# Mutating a minibinder against an Oligella urethralis carrier domain-containing protein

The target is a carrier domain-containing protein from Oligella urethralis.

Target sequence: MSTLTLEELTQYVQEIMAYENSLDPNENLIIYGLDSIRIMQIATYLKQKGITIEYLELAKAPILNEWWQLIKERI

Starting binder sequence: SRKKRRLMRKFRRKARTFLRMMKEMPPEEYAARGAGMFILNAEALARIFEGVRFTPEDIEEMIRIMAELVKEIFEGDLSEEEIIRIIREEMQ

Folding the sequences together gives this model.
């Protein structure tokens, strides 16, 4: 039974975006090149962790800290 | 322009992949809404990373491409016109 931490989420997002530097958790991830296919992959990853968040919820506000608030509500 | 044409071909390929991923999940209406967000994301990325600004006519073409692909990939009762309306609604 694994839980998800913000650190784990951040590392996963950095990995799928192939981004070399730290992501600003309050910045719109589109600025770093996040596209819709990657957002869909993130939704699938979360579902595999037992966390159901819809693609549209992630896409409307693609910001790590906002995603984390949604995730915390749905652990 | 040549760069714009290349971006539009890439858009079509990525849109097909995205919609096939959507097909494994929710119904035709949800896919149409996802298509709207996909267009907005593609426009932003083109502007930020390629220096390309799509015209309203380009956006209309992208909407038509998405509506065609939704009908190609999804089985459903929505007309192409209804799908276009949903896409535009989501993009508001």

All structures and outcomes here are computed predictions, not measurements.

1. What would you expect from M25R/T55S, given that binder Met25 only grazes target Met40 and binder Thr55 lies in a loop with no lasting target contact? Expect roughly unchanged binding. Arg25 forms a salt bridge with target Glu54 but also sits near the positive charge of target Lys47, so attraction and repulsion may cancel. The starting design remains the running best.

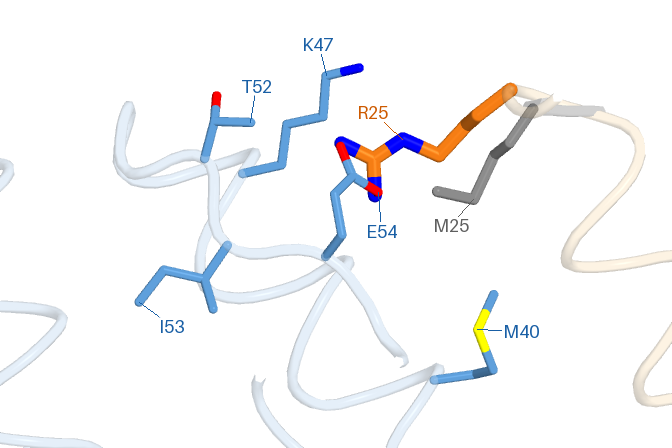
M25R beside target Met40, Lys47 and Glu54, with the old side chain in gray, the new one in orange and target residues in blue. Only one of the repeated predictions is pictured each time, with dashes for its possible hydrogen bonds; only those that persist from model to model count as bonds in the text.

2. In binder helix 2, Asn41 hydrogen-bonds to the backbone of target Leu34 and Ser36 and rests on Asp35, while binder Ala44 skims target Ile30. With Met25 still grazing the target, is M25R/N41F/A44S tighter, looser or the same? Far tighter, by prediction, and it becomes the running best. Phe41 lies against target Ile30, Asp35, Ile39, Ala59 and Pro62, while Ser44 still only skims Ile30 and Arg25 behaves as before. Binder Met21 picks up target Ile37, and binder Lys14 loses its salt bridge to target Asp35. The ring's cover of a mostly nonpolar patch may help, though this round does not isolate it.

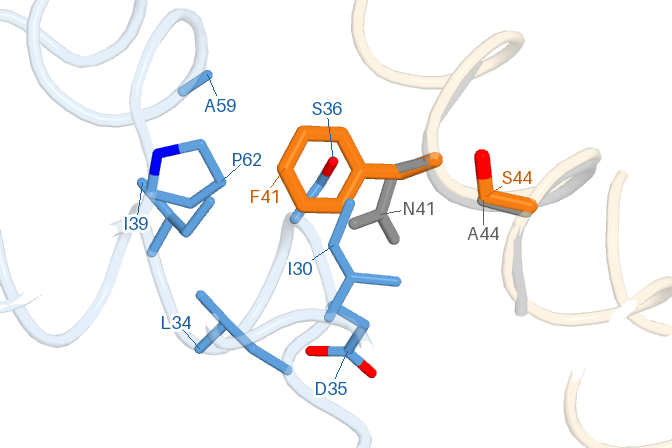
N41F/A44S with target Ile30, Asp35, Ile39, Ala59 and Pro62.

3. Suppose someone swaps in M21Q/F41Y, changing that ring and the binder methionine lying on target Ile37 and Met40. Is that an upgrade? No, a large predicted downgrade. The variant cannot be placed reliably on the target, so its contacts are unknown. Both mutations bring polar groups to largely nonpolar surfaces, where shedding water may cost more than it repays.

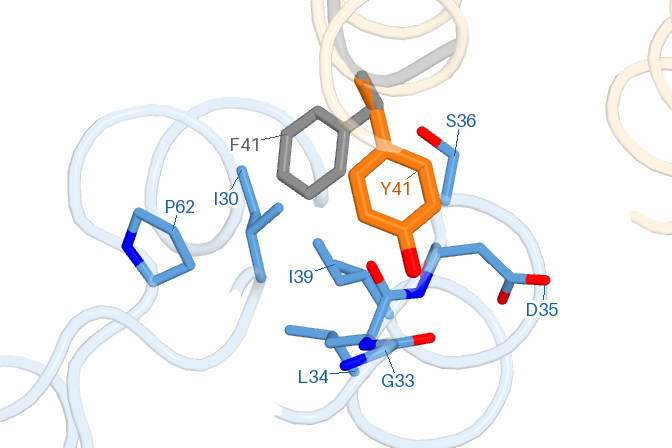
F41Y, overlaid on the earlier design's pose, near target Ile30, Leu34, Ile39 and Pro62.

4. Binder Phe18 sits against target Ser36, Met40 and Tyr55. Binder Tyr30 touches target Leu56 and hydrogen-bonds to the backbone there and at Tyr55, and binder Glu90 pairs with target Lys60. Does F18L/Y30G/E90V raise, lower or preserve binding? It lowers predicted binding sharply, and no trustworthy arrangement of the complex emerges. Losing the aromatic rings, the hydrogen bonds or the charge pair could each contribute.

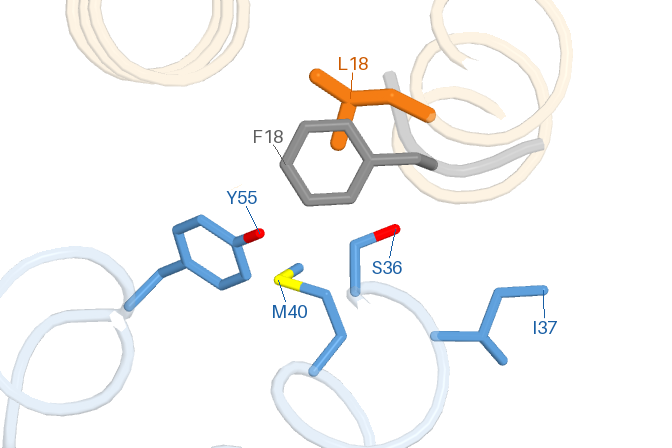
F18L with target Ser36, Ile37, Met40 and Tyr55.

5. What would you expect from G34A/M66A, where binder Gly34 lightly brushes target Tyr55 and Leu56, and Met66 in binder helix 3 makes no regular contact? Expect stronger binding, probably. Ala34 now nestles against target Tyr55, while Ala66 stays off the interface. The added methyl group plausibly fills a small gap, and alanine also favors a helix more than glycine does, although M66A could share the credit. Both mutations join the running best.

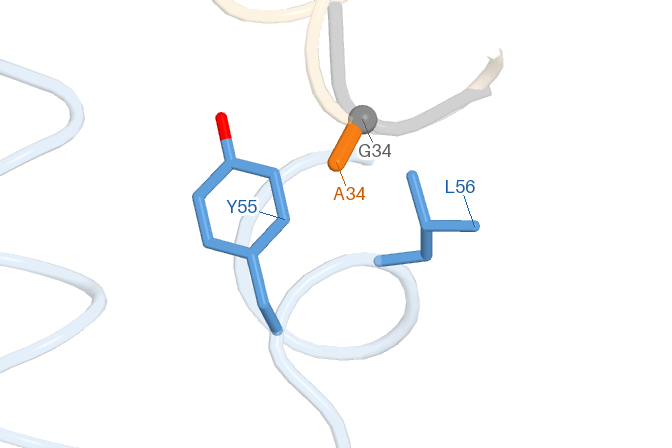
G34A next to target Tyr55 and Leu56.

6. Binder Thr17 leans on target Ile37, whereas binder Pro26 and Leu69 have no consistent partner on the target. What is your verdict on T17I/P26A/L69M: tighter, looser or the same? Tighter in the model, so all three mutations are carried forward. Ile17 keeps the Ile37 contact, and its hydrocarbon side chain probably suits that partner better than threonine does. Binder Met22 gains target Tyr55, and binder Arg25 reaches target Met40 and hydrogen-bonds to Thr44, while binder Met21 leaves Ile37. These adjustments could stem from any of the mutations, including the loop change beside Arg25.

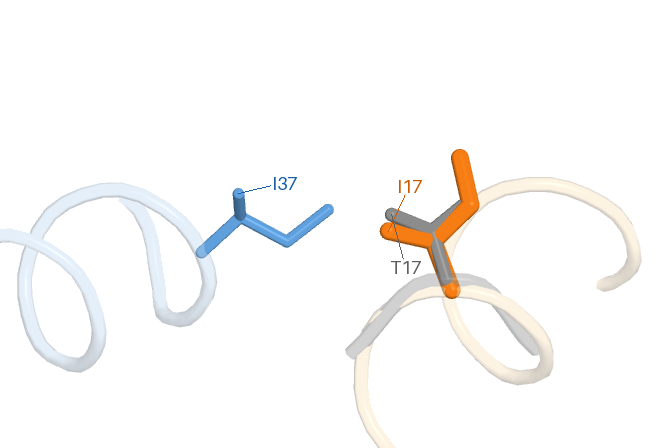
T17I next to target Ile37.

7. Suppose F18Y/A34E/E90Q goes in, altering the binder's ring on target Ser36, Met40 and Tyr55, its methyl group on Tyr55 and its salt bridge to Lys60. Would that be an upgrade? No, the prediction is a steep downgrade, with no dependable binding position. A hydroxyl at 18 or a bulky charge at 34 may fit poorly near target Tyr55, and neutral Gln90 cannot form a salt bridge.

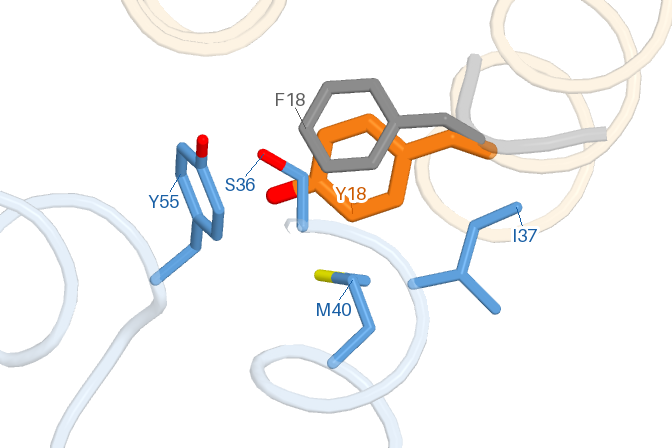
F18Y, superimposed on the earlier design's pose, with target Ser36, Met40 and Tyr55.

8. Along binder helix 2, Phe38 meets target Ser36, Leu45 covers target Ile30, Gly33 and Asp35, and Phe49 meets target Gly33. Does F38D/L45F/F49Y raise, lower or preserve binding? It greatly lowers computed binding. Asp38 adds a hydrogen bond to Ser36, but Phe45 keeps only Gly33 and Tyr49 scarcely reaches target Ile31. Binder Met22 and Met37 also lose target Tyr55, and binder Arg25 loses its salt bridge. The new hydrogen bond apparently cannot make up for a poorer fit across the interface.

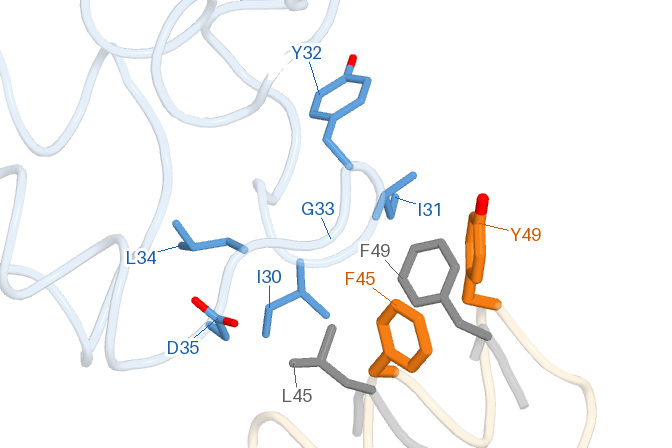
L45F/F49Y along the target stretch from Ile30 to Asp35.

9. Binder Phe18 lies by target Met40 and Tyr55, binder Phe41 covers the patch around target Ile39, and binder Ile48 just brushes target Ile30. What would you expect from F18M/F41R/I48L? Expect much weaker binding. The model finds no convincing placement, so any explanation is tentative. Arg41 would bring a charge to a mostly nonpolar patch, and flexible Met18 may be a poor substitute for a flat ring.

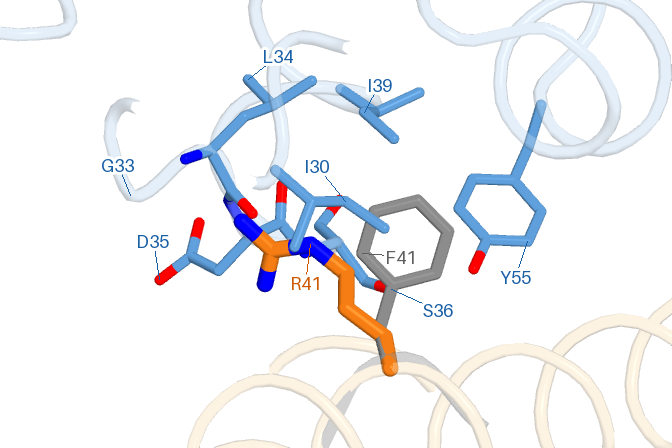
F41R, overlaid on the earlier design's pose, near target Ile30, Asp35, Ile39 and Tyr55.

10. F18W/R25A/F41M replaces the same two binder rings, along with the arginine that engages target Met40, Thr44 and Glu54. Is binding tighter, looser or the same? Much looser, as predicted, and the bound geometry is too uncertain to read. Tryptophan and methionine are both hydrophobic, which suggests that shape matters as well as greasiness, but the loss of the arginine's contacts may also count.

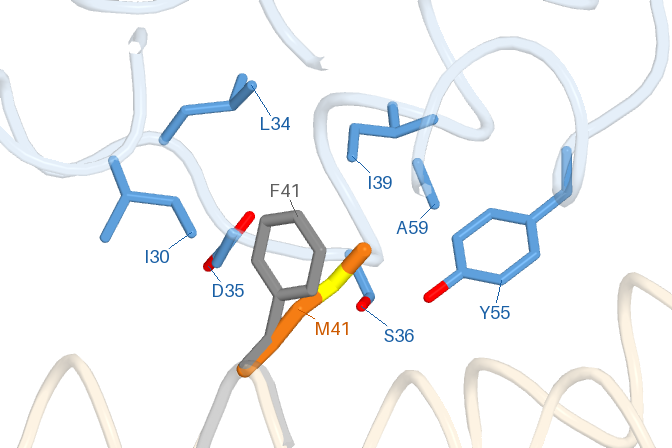
F41M, placed on the earlier design's pose, with target Ile30, Ile39, Tyr55 and Ala59.

11. Binder Met21 rests on target Met40, binder Ser44 grazes target Ile30, and binder Leu45 spans target Ile30, Gly33 and Asp35. Would swapping in M21F/S44E/L45I be an upgrade? No, a major downgrade in the model. Glu44 does settle against Ile30, but Phe21 hardly meets Met40 and Ile45 retains only Asp35. Isoleucine branches closer to the backbone than leucine and may not cover the same surface, while glutamate's charge seems a poor match for Ile30.

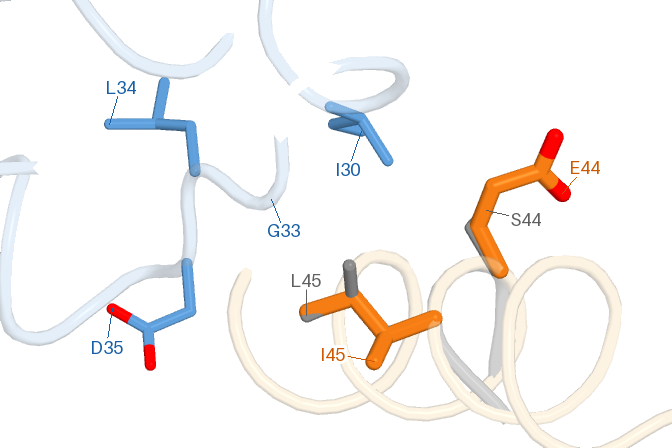
S44E/L45I with target Ile30, Gly33, Leu34 and Asp35.

12. Binder Phe18 and Ala34 both touch target Tyr55, with Phe18 also on target Ser36 and Met40. Does F18T/A34W raise, lower or preserve binding? It lowers modelled binding by a wide margin, leaving no reliable picture of the contacts. Threonine probably leaves a hollow where the ring was, and tryptophan may be too large for a space that suits a methyl group.

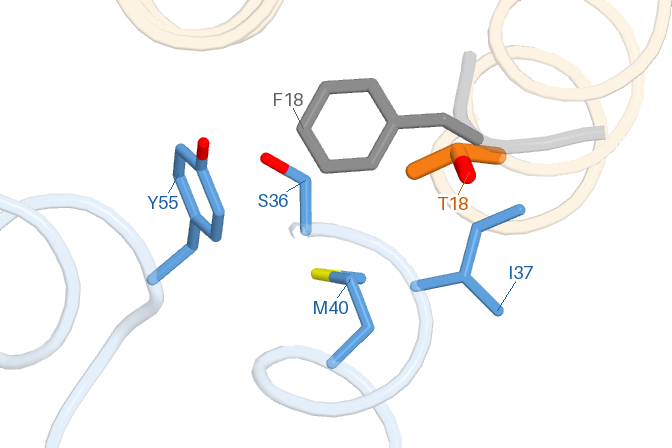
F18T, superimposed on the earlier design's pose, near target Ser36, Ile37, Met40 and Tyr55.

13. What would you expect from R33M/L45F, with binder Arg33 lying along target Leu56 and binder Leu45 on target Ile30, Gly33 and Asp35? Expect weaker binding, likely. Met33 maintains the Leu56 contact, but Phe45 again holds only Gly33, as in round 8. A rigid ring seems to follow this surface less well than leucine, though removing the charge at binder position 33 may play a part.

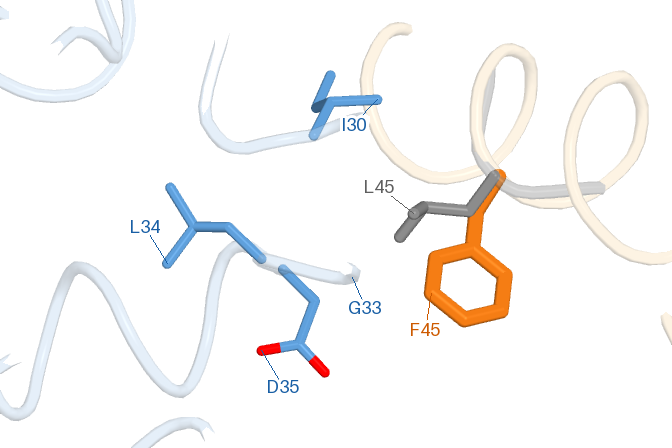
L45F beside target Ile30, Gly33, Leu34 and Asp35.

14. Binder Met37 stretches over target Tyr55, Leu56, Ala59 and Lys60, while binder Met21 meets target Met40 and binder Phe41 covers the patch around target Ile39. What is your verdict on M21E/M37Q/F41L: tighter, looser or the same? Far looser, by computation. The binder shifts on the target: Glu21 has no stable contact, Gln37 moves to target Met40 and Leu41 to target Ser36. The salt bridges from binder Arg25 and Glu90 disappear, and binder Leu45 lets go of target Ile30. Making both methionines polar plausibly removes packing that holds the binder in place.

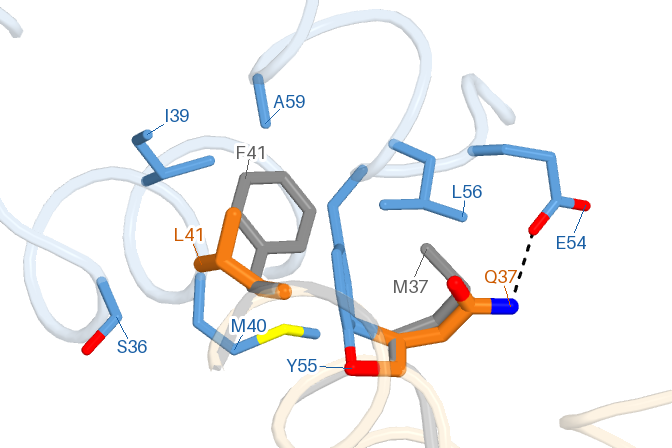
M37Q/F41L, with the old binder overlaid on the new pose, near target Ser36, Met40, Tyr55 and Ala59.

15. Suppose someone swaps in R25K/I48F/F49Y, where binder Arg25 engages target Met40, Thr44 and Glu54, binder Ile48 skims target Ile30 and binder Phe49 touches target Gly33. Is that an upgrade? No, a predicted downgrade. Phe48 gains target Ile31, and Tyr49 stays on Gly33 while hydrogen-bonding to the backbone of Ile31 and Gly33. Lys25, however, keeps only Met40. The lost hydrogen bond and salt bridge at 25 may outweigh those gains, or the new rings may carry costs that the contacts do not reveal.

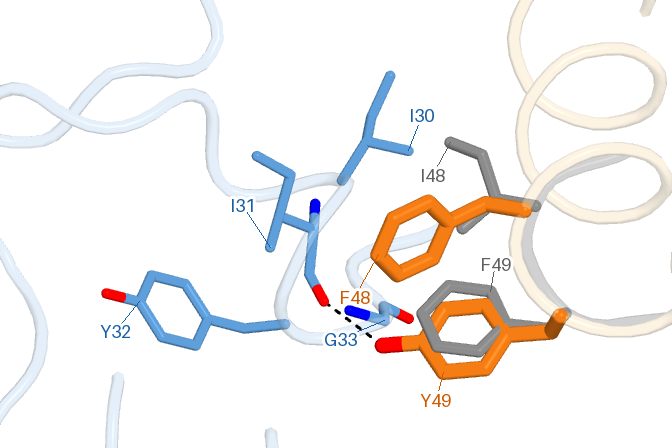
I48F/F49Y with target Ile30, Ile31, Tyr32 and Gly33.

16. Binder Arg25 still pairs with target Glu54, binder Phe41 covers the patch around target Ile39, and Glu68 in binder helix 3 has no persistent target contact. Does R25E/F41N/E68R raise, lower or preserve binding? It roughly preserves predicted binding, and the running best stands. Glu25 forms a salt bridge with target Lys47, binder Tyr30 gains target Glu54, and Arg68 stays off the interface. Asn41 only brushes target Ile30 and Ser36. The new charge pairing may offset the missing ring, or the ring may matter less than its contacts suggest.

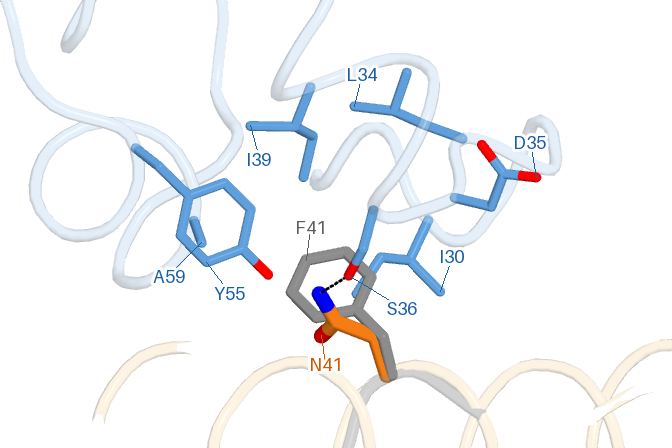
F41N with target Ile30, Ser36, Ile39 and Ala59.

The best design overall is the one from round 6, carrying T17I/M25R/P26A/G34A/N41F/A44S/M66A/L69M. It is predicted to bind far better than the starting design, and its interface is modelled with confidence.

Final binder sequence: SRKKRRLMRKFRRKARIFLRMMKERAPEEYAARAAGMFILFAESLARIFEGVRFTPEDIEEMIRIAAEMVKEIFEGDLSEEEIIRIIREEMQ

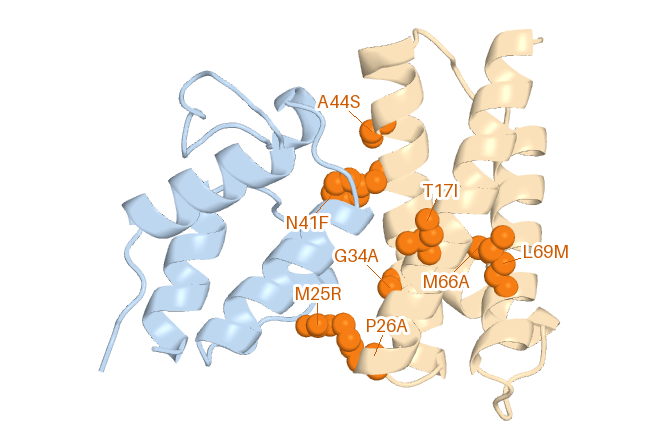
The whole final complex, with the target in pale blue, the binder in pale orange and side chains that differ from the start as orange spheres.

Against this target, the predictions favor a closely fitted, mostly nonpolar face built from binder helices 1 and 2. On helix 1, that means Ile17 on target Ile37, Phe18 against target Ser36, Met40 and Tyr55, and flexible methionines at 21 and 22 over target Met40. Every variant that replaces Phe18 fares far worse, though always with other mutations present. On helix 2, the favored set is a small Ala34 on target Tyr55, Met37 across target Tyr55, Leu56, Ala59 and Lys60, Phe41 on the patch around target Ile39, and Leu45 over target Ile30, Gly33 and Asp35. Asparagine at 41 is also tolerated in the company of R25E/E68R.

Polar contacts complete the favored interface. Binder Tyr30 hydrogen-bonds to the target backbone at Tyr55 and Leu56, and in the final model binder Lys14, Arg25 and Glu90 pair with target Asp35, Glu54 and Lys60, respectively. Position 25 can find a partner with either charge, since glutamate there reaches target Lys47.

The predictions disfavor combinations that put polar residues at binder positions 21 or 37, bulk at 34, tyrosine, arginine, methionine or leucine at 41, or phenylalanine or isoleucine at 45. They also suggest that an added hydrogen bond is a poor trade when existing packing or charge pairs are lost with it.